Designing a minibinder against an ASCH domain-containing protein

The target is an ASCH domain-containing protein from unclassified Caudoviricetes.

Target sequence: MSKYRTVHTLKTLAPFYYAVMGGEKTFEIRKNDRQFQKGDLLVLDLYEPDAQTKNSVIRPVSIYCEVTWVLAGGQFGIEPGYAGLAIRNLVLQEFNELRGPF

Starting binder sequence: MSEVEEALEELFDLLDEPKKDRDKIREKAKKAAKKGKLKPNEVNAVNAIIDYGEQYKKNKDKIKKEGKLEQMARHAKYGLKFYKKLLSLQ

Computed backbone of the complex, before any changes:
């Protein structure tokens, strides 16, 4: 079995993207259609649906995170089928070391 | 001047520096992080404005045609904040 961690790429709306990049926001609430687990890695990509960014030569840098804790939905006002994800930001080099040779 | 305009002006000043000088900024941020003086998100933000600036230099006309300067300014705002923090560590 692979010793490297699962990577999830998530579209992230601008207010939330910048809050995570700035360090203020240390969590995500997501539909748990990907079976998020502690130790998984996240790539958060800036998503601006009103901008024509598809096929643009501008590529916003990704945010690299590790999921440090998972709160299952169906409690505290979070709908079943969603999860709260505690996250910590990673420097890209650390992310690549955890992700492995890919 | 608005924060957006200030961020763009500072980004354009950074773009005028030679690439090797911009690379020294990346190394300074990496060293500051090793000393615990910058957090991972702060290093990433500094690298983000440099990456955007280099993309801008490569694709200036298309970026202007697509109206992407405000998006660049938002990214620059966060990166320049931590770039200035990096400078203050001296």
């Amino acid at each position: 079995m692979s010793k490297y961690r699962t990577v999830h790429t998530l579209k992230t709306l601008a207010p939330f993207y910048y809050a995570v990049m700035g360090g203020e926001k240390t969590f995500e609430i997501r539909k748990n259609d990907r079976q998020f687990q502690k130790g998984d890695l996240l790539v958060l990509d800036l998503y601006e649906p009103d901008a024509q960014t598809k096929n643009s030569v501008i590529r916003p840098v990704s945010i690299y995170c590790e999921v440090t804790w998972v709160l299952a939905g169906g409690q505290f006002g979070i709908e079943p089928g969603y999860a709260g994800l505690a996250i910590r930001n990673l420097v890209l080099q650390e992310f690549n070391e955890l992700r492995g040779p890919f | 001047m608005s924060e957006v305009e200030e961020a763009l002006e500072e980004l354009f000043d950074l773009l005028d520096e030679p690439k090797k000088d911009r690379d020294k900024i990346r190394e300074k941020a990496k060293k500051a992080a090793k000393k615990g003086k910058l957090k991972p998100n702060e290093v990433n933000a500094v690298n983000a404005i440099i990456d955007y600036g280099e993309q801008y230099k490569k694709n200036k006309d298309k970026i202007k045609k697509e109206g992407k300067l405000e998006q660049m300014a938002r990214h620059a705002k966060y990166g320049l904040k931590f770039y200035k923090k990096l400078l203050s560590l001296q």

Every structure and every effect on binding here is a computed prediction, not a measurement.

1. Is the Tyr52Asn variant going to bind the target worse? Result: No, it is predicted to bind about equally. In the binder's third helix, Tyr52 lies against target Ile58, Arg59 and Pro60, whereas asparagine only grazes Arg59. Shifts elsewhere may compensate, including a new hydrogen bond from binder Asn44 to the backbone of target Leu92. The starting design remains the parent sequence.

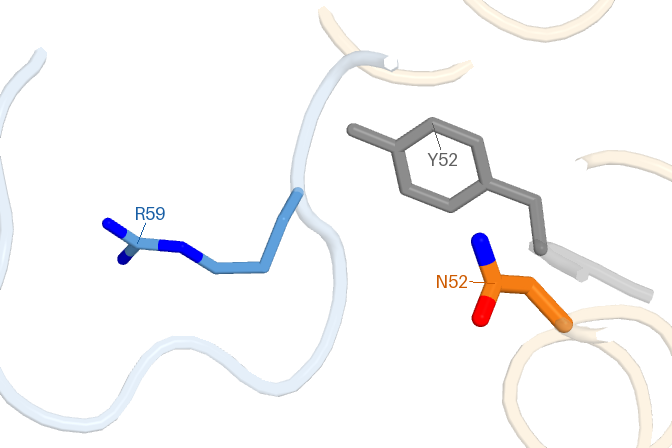
Tyr52Asn near target Arg59, with the old binder overlaid on the new pose, the old side chain gray, the new one orange and the target blue. The close-ups each come from a single predicted structure, whose polar contacts are dashed; the text goes by what most predictions agree on, which may be fewer bonds.

2. Which binds more strongly, the parent sequence or a variant with Pro40Gly, Asn59Ala, Lys62Trp and Arg74Ile? Result: The parent sequence, by a wide predicted margin. Binder Pro40 rests on target residues 89 to 91, binder Asn59 and Lys62 touch target Val57, and binder Arg74 forms a salt bridge with target Glu48. Isoleucine cannot keep that bridge, but the variant has no reliable placement, and no single substitution can be blamed.

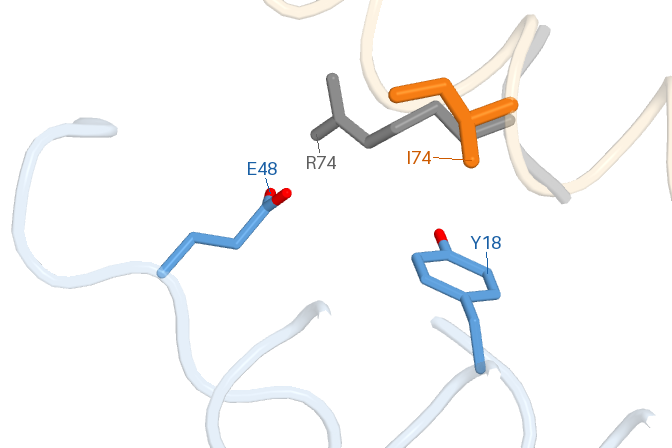
Arg74Ile overlaid on the earlier pose, beside target Tyr18 and Glu48.

3. Does Gln71Lys raise, lower or preserve binding? Result: It lowers predicted binding. Gln71, in the binder's fourth helix, hydrogen-bonds to target Glu48. Lysine might seem a natural partner for that acid, but the variant's position on the target is uncertain, so the contacts leave the drop unexplained.

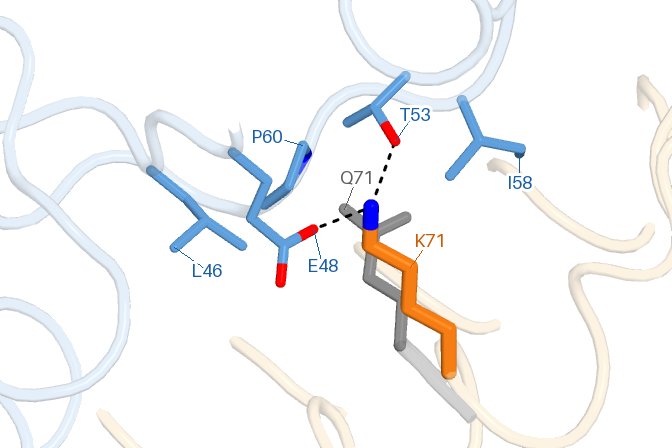
Gln71Lys with target Leu46, Glu48, Thr53, Ile58 and Pro60.

4. Would Asn41Ser be a step backward for this binder? Result: Yes, modelled binding worsens. Binder Asn41, in the third helix, hydrogen-bonds to the backbone of target Met21 and Gly22 and leans on target Asn89. Serine is also polar, but may be too short to make those bonds.

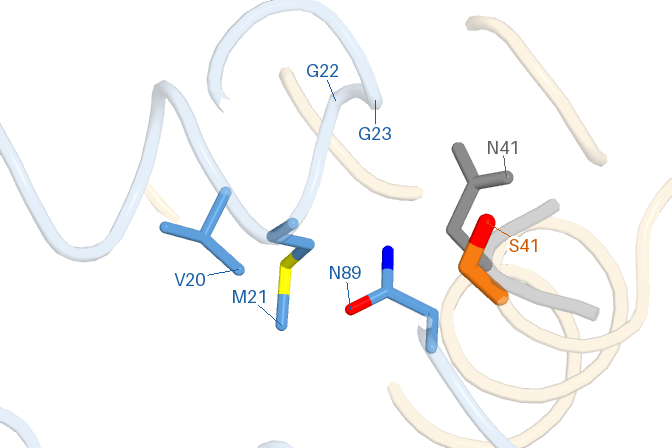
Asn41Ser overlaid on the earlier pose, near target Met21, Gly22 and Asn89.

5. Does Arg74Asp retain, exceed or fall short of the parent sequence's binding? Result: It falls short in the prediction. From the binder's fourth helix, Arg74 lies against target Tyr18 and pairs with target Glu48. Aspartate is shorter and negative, so it probably gives up the packing and may repel Glu48.

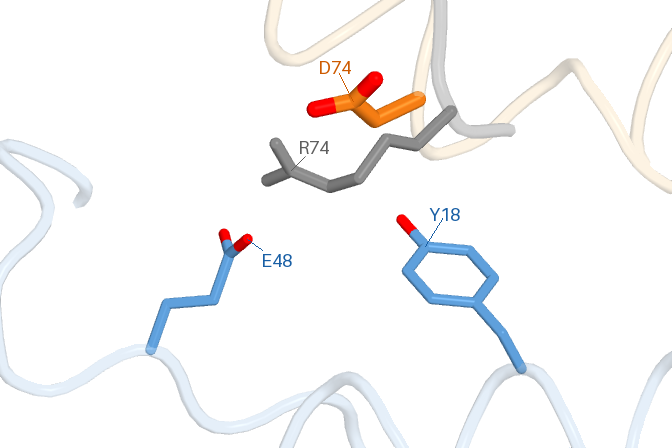
Arg74Asp with target Tyr18 and Glu48.

6. Is Asn41Tyr bad news for binding? Result: Yes, predicted binding suffers. No dependable pose emerges, but a bulky ring is unlikely to reproduce the amide's bonds to the target backbone at Met21 and Gly22. With serine also worse, this site seems to suit asparagine's particular size and shape.

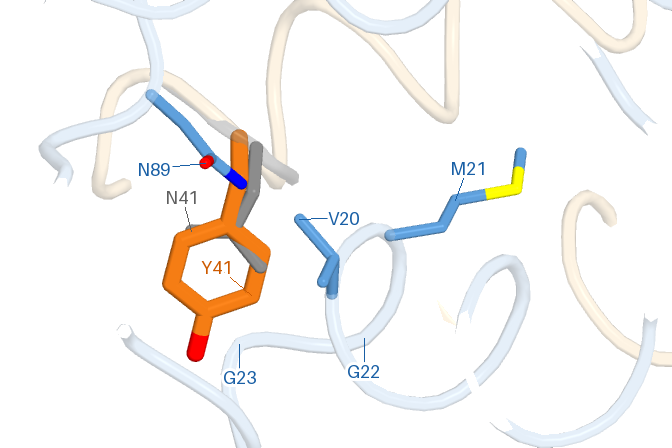
Asn41Tyr near target Met21, Gly22 and Asn89.

7. Is a variant with Asn41Ala, Asn59Val, Glu66Leu and Gln71Glu going to bind worse? Result: Yes, it is predicted to be far worse. Alanine cannot make binder Asn41's side-chain hydrogen bonds, nor can leucine make the one from binder loop residue Glu66 to target Ser56. Gln71Glu would also put an acid beside target Glu48. Any of the four could contribute.

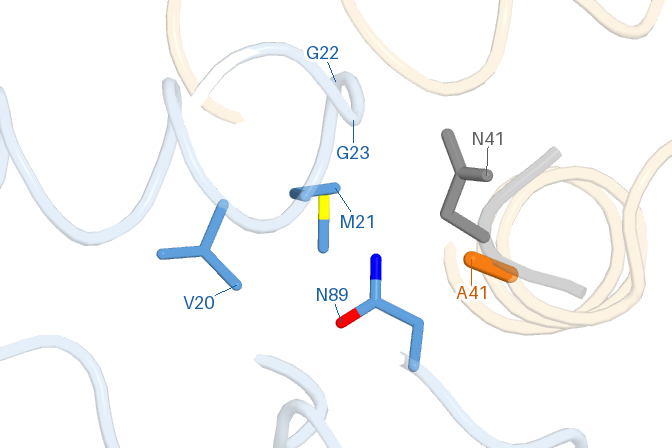
Asn41Ala overlaid on the earlier pose, near target Met21, Gly22 and Asn89.

8. Which binds more strongly, Lys68Glu or the parent sequence? Result: The variant is predicted to be far stronger. In the binder's fourth helix, Lys68 hydrogen-bonds to the backbone of target Gln52 and touches target Ile58. Glutamate instead settles against target Thr53 and Ser56, hydrogen-bonding to the serine, while binder Gln71 gains contact with Thr53. A hydrogen-bond acceptor seems to suit this hydroxyl-bearing loop. The variant becomes the parent sequence.

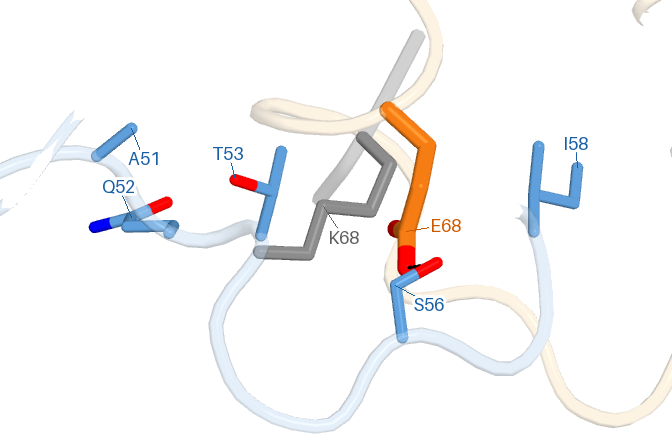
Lys68Glu with target Gln52, Thr53, Ser56 and Ile58.

9. Do Glu6Lys, Pro18Asp, Lys28Leu and Gln71Lys together raise, lower or preserve binding? Result: They raise predicted binding greatly, and all four join the parent sequence. The first three, in the first helix, a loop and the second helix, have no lasting target contact. Binder residue 71 trades target Leu46, Glu48, Thr53 and Pro60 for Ile58. Binder Asn44 and Tyr52 gain hydrogen bonds to the target backbone at Leu92 and Val61 respectively, though some other contacts disappear. Gln71Lys alone hurts in step 3, so either Glu68 changes its setting or its companions supply the gain.

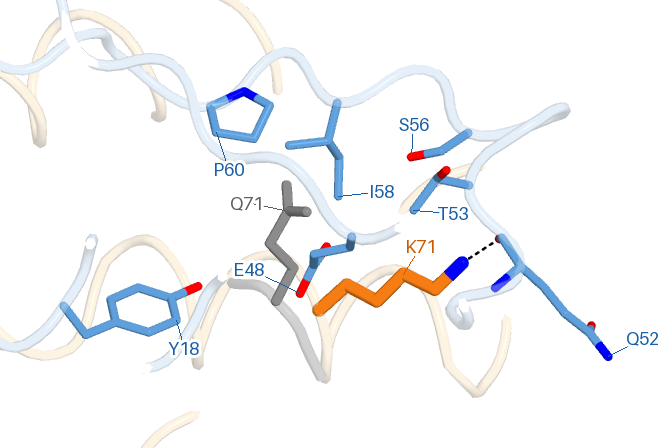
Gln71Lys with target Glu48, Thr53, Ser56, Ile58 and Pro60.

10. Would combining Val43Tyr, Asn44Met, Ala48Ser and Gln55Asp be a step backward? Result: Yes, computed binding worsens sharply. All four lie in the binder's third helix, where Val43 touches target Val91 and Ala48 touches target Val61. Binder Asn44 hydrogen-bonds to the target backbone at Leu90 and Leu92, and binder Gln55 does so at Arg59. Replacing both amides while altering two small nonpolar contacts plausibly spoils the fit, though the effects cannot be separated.

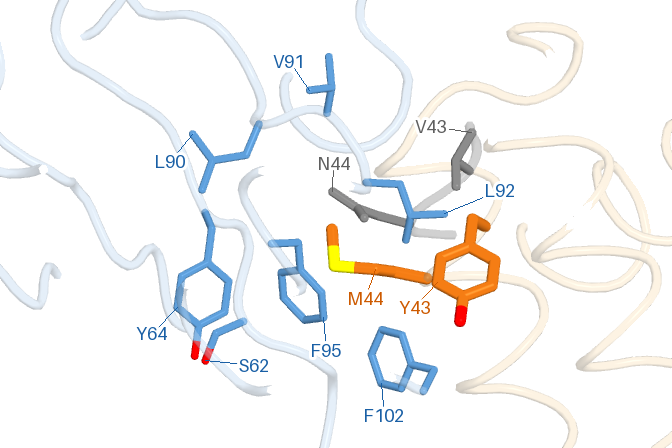
Asn44Met and Val43Tyr near target Tyr64, Leu90, Val91 and Leu92.

11. Does Arg22Leu retain, exceed or fall short of the parent sequence's binding? Result: It is predicted to fall far short. Neither side chain, in the binder's second helix, makes steady contact with the target, and binder Asn41 even regains its bond to the backbone of target Gly22. The contacts do not explain this loss.

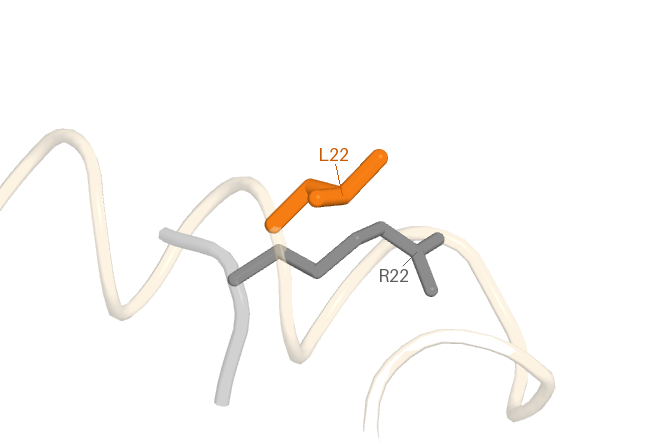
Arg22Leu, with no target residue close enough to draw.

12. Are Asn44Lys, Tyr52Arg, Glu68Ser and Arg74Phe together bad news? Result: Yes, predicted binding suffers badly. The original binder residues all make polar links: Asn44 to target Leu90 and Leu92, Tyr52 to target Val61, Glu68 to target Ser56 and Arg74 to target Glu48. The variant cannot be placed reliably, perhaps because so many anchors change at once.

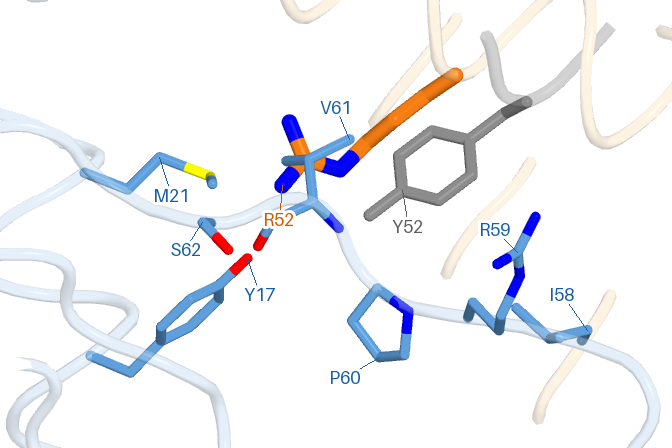
Tyr52Arg overlaid on the earlier pose, near target Arg59, Pro60 and Val61.

13. Is the Val4Ile variant going to bind worse? Result: No, expected binding is about equal. This position in the binder's first helix has no lasting target contact with either side chain, so the extra carbon probably matters little. The parent sequence keeps valine.

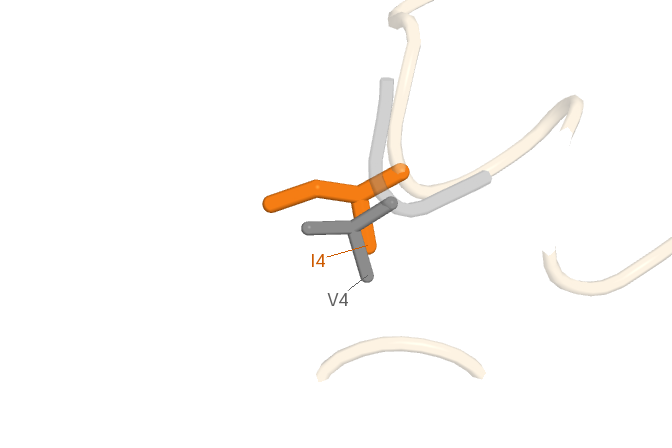
Val4Ile, with no target residue near enough to show.

14. Which binds more strongly, Ile63Thr or the parent sequence? Result: The parent sequence, according to the prediction. Ile63, in the binder's third helix, sits against target Val57. Threonine only brushes target Val57 and Ile58, although binder Tyr52 picks up contact with Ile58. A smaller, more polar side chain probably covers this hydrophobic patch less well.

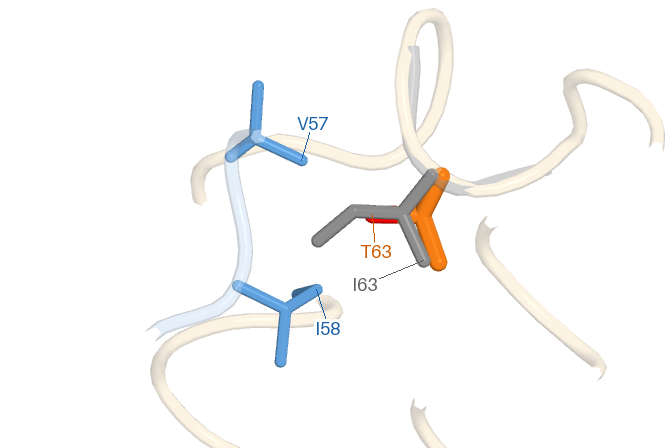
Ile63Thr with target Val57 and Ile58.

15. Does Gln55Tyr raise, lower or preserve binding? Result: It lowers predicted binding steeply. Binder Gln55 lies along target Arg59 and hydrogen-bonds to its backbone. The variant's pose is uncertain, but a stiff, bulky ring probably cannot take the place of that flexible amide.

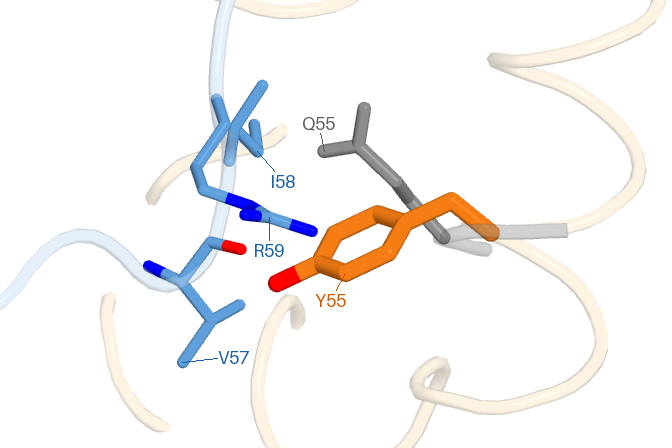
Gln55Tyr overlaid on the earlier pose, beside target Val57, Ile58 and Arg59.

16. Would Ile63Ala be a step backward? Result: Yes, a large one for modelled binding. Alanine removes most of the side chain that meets target Val57, and no trustworthy pose results. The penalty exceeds threonine's, suggesting that this position needs nonpolar bulk.

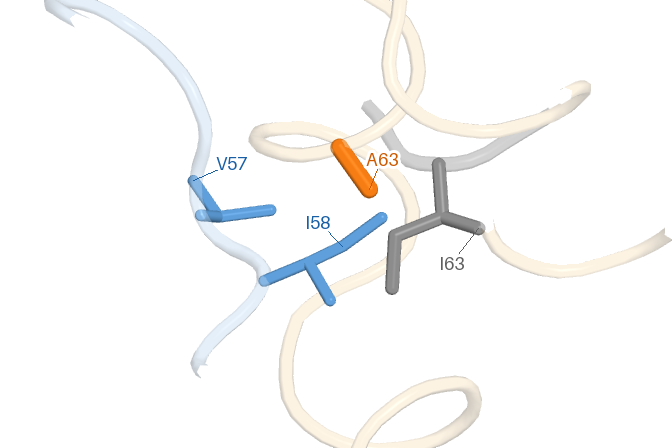
Ile63Ala overlaid on the earlier pose, beside target Val57 and Ile58.

The best design comes from step 9 and carries Glu6Lys, Pro18Asp, Lys28Leu, Lys68Glu and Gln71Lys. It is predicted to bind far better than the start, with a confidently modelled interface.

Final sequence: MSEVEKALEELFDLLDEDKKDRDKIRELAKKAAKKGKLKPNEVNAVNAIIDYGEQYKKNKDKIKKEGELEKMARHAKYGLKFYKKLLSLQ

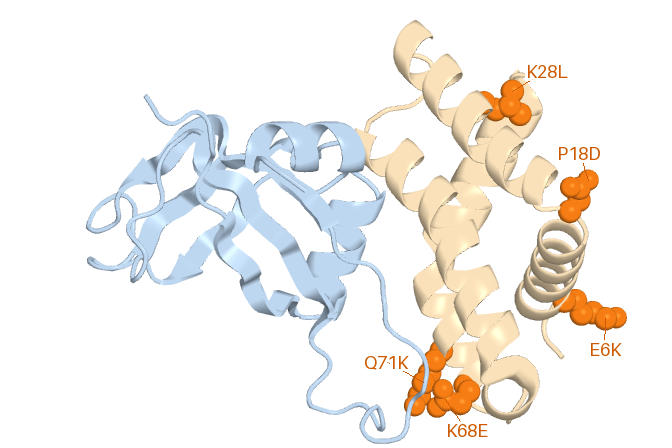
The final complex, with the target pale blue, the binder pale orange and side chains that differ from the start as orange spheres.

For this target, the predictions favor a third helix that offers amides to the target backbone: binder Asn41 to Met21, Asn44 to Leu90 and Leu92, and Gln55 to Arg59. Nonpolar contacts accompany them, with binder Pro40 and Val43 on target Val91, Ala48 on target Val61 and a full-sized Ile63 on target Val57. Binder Tyr52 meets target Pro60 and Val61, though asparagine is tolerated there in the starting design.

In the fourth helix, they favor glutamate at binder position 68, facing target Ser56, the only gain traced to a single substitution. They also favor arginine at 74, against target Tyr18 and Glu48. Binder His75, Tyr78 and Phe82 cover the area around target Tyr18 and Gly22, but are never varied.

The predictions argue against shrinking or enlarging binder Asn41, placing tyrosine at 55, trimming Ile63 or reversing the charge at 74. Lysine at 71 appears in a better design only alongside other substitutions, and binder Arg22 is worth keeping even without a steady target contact.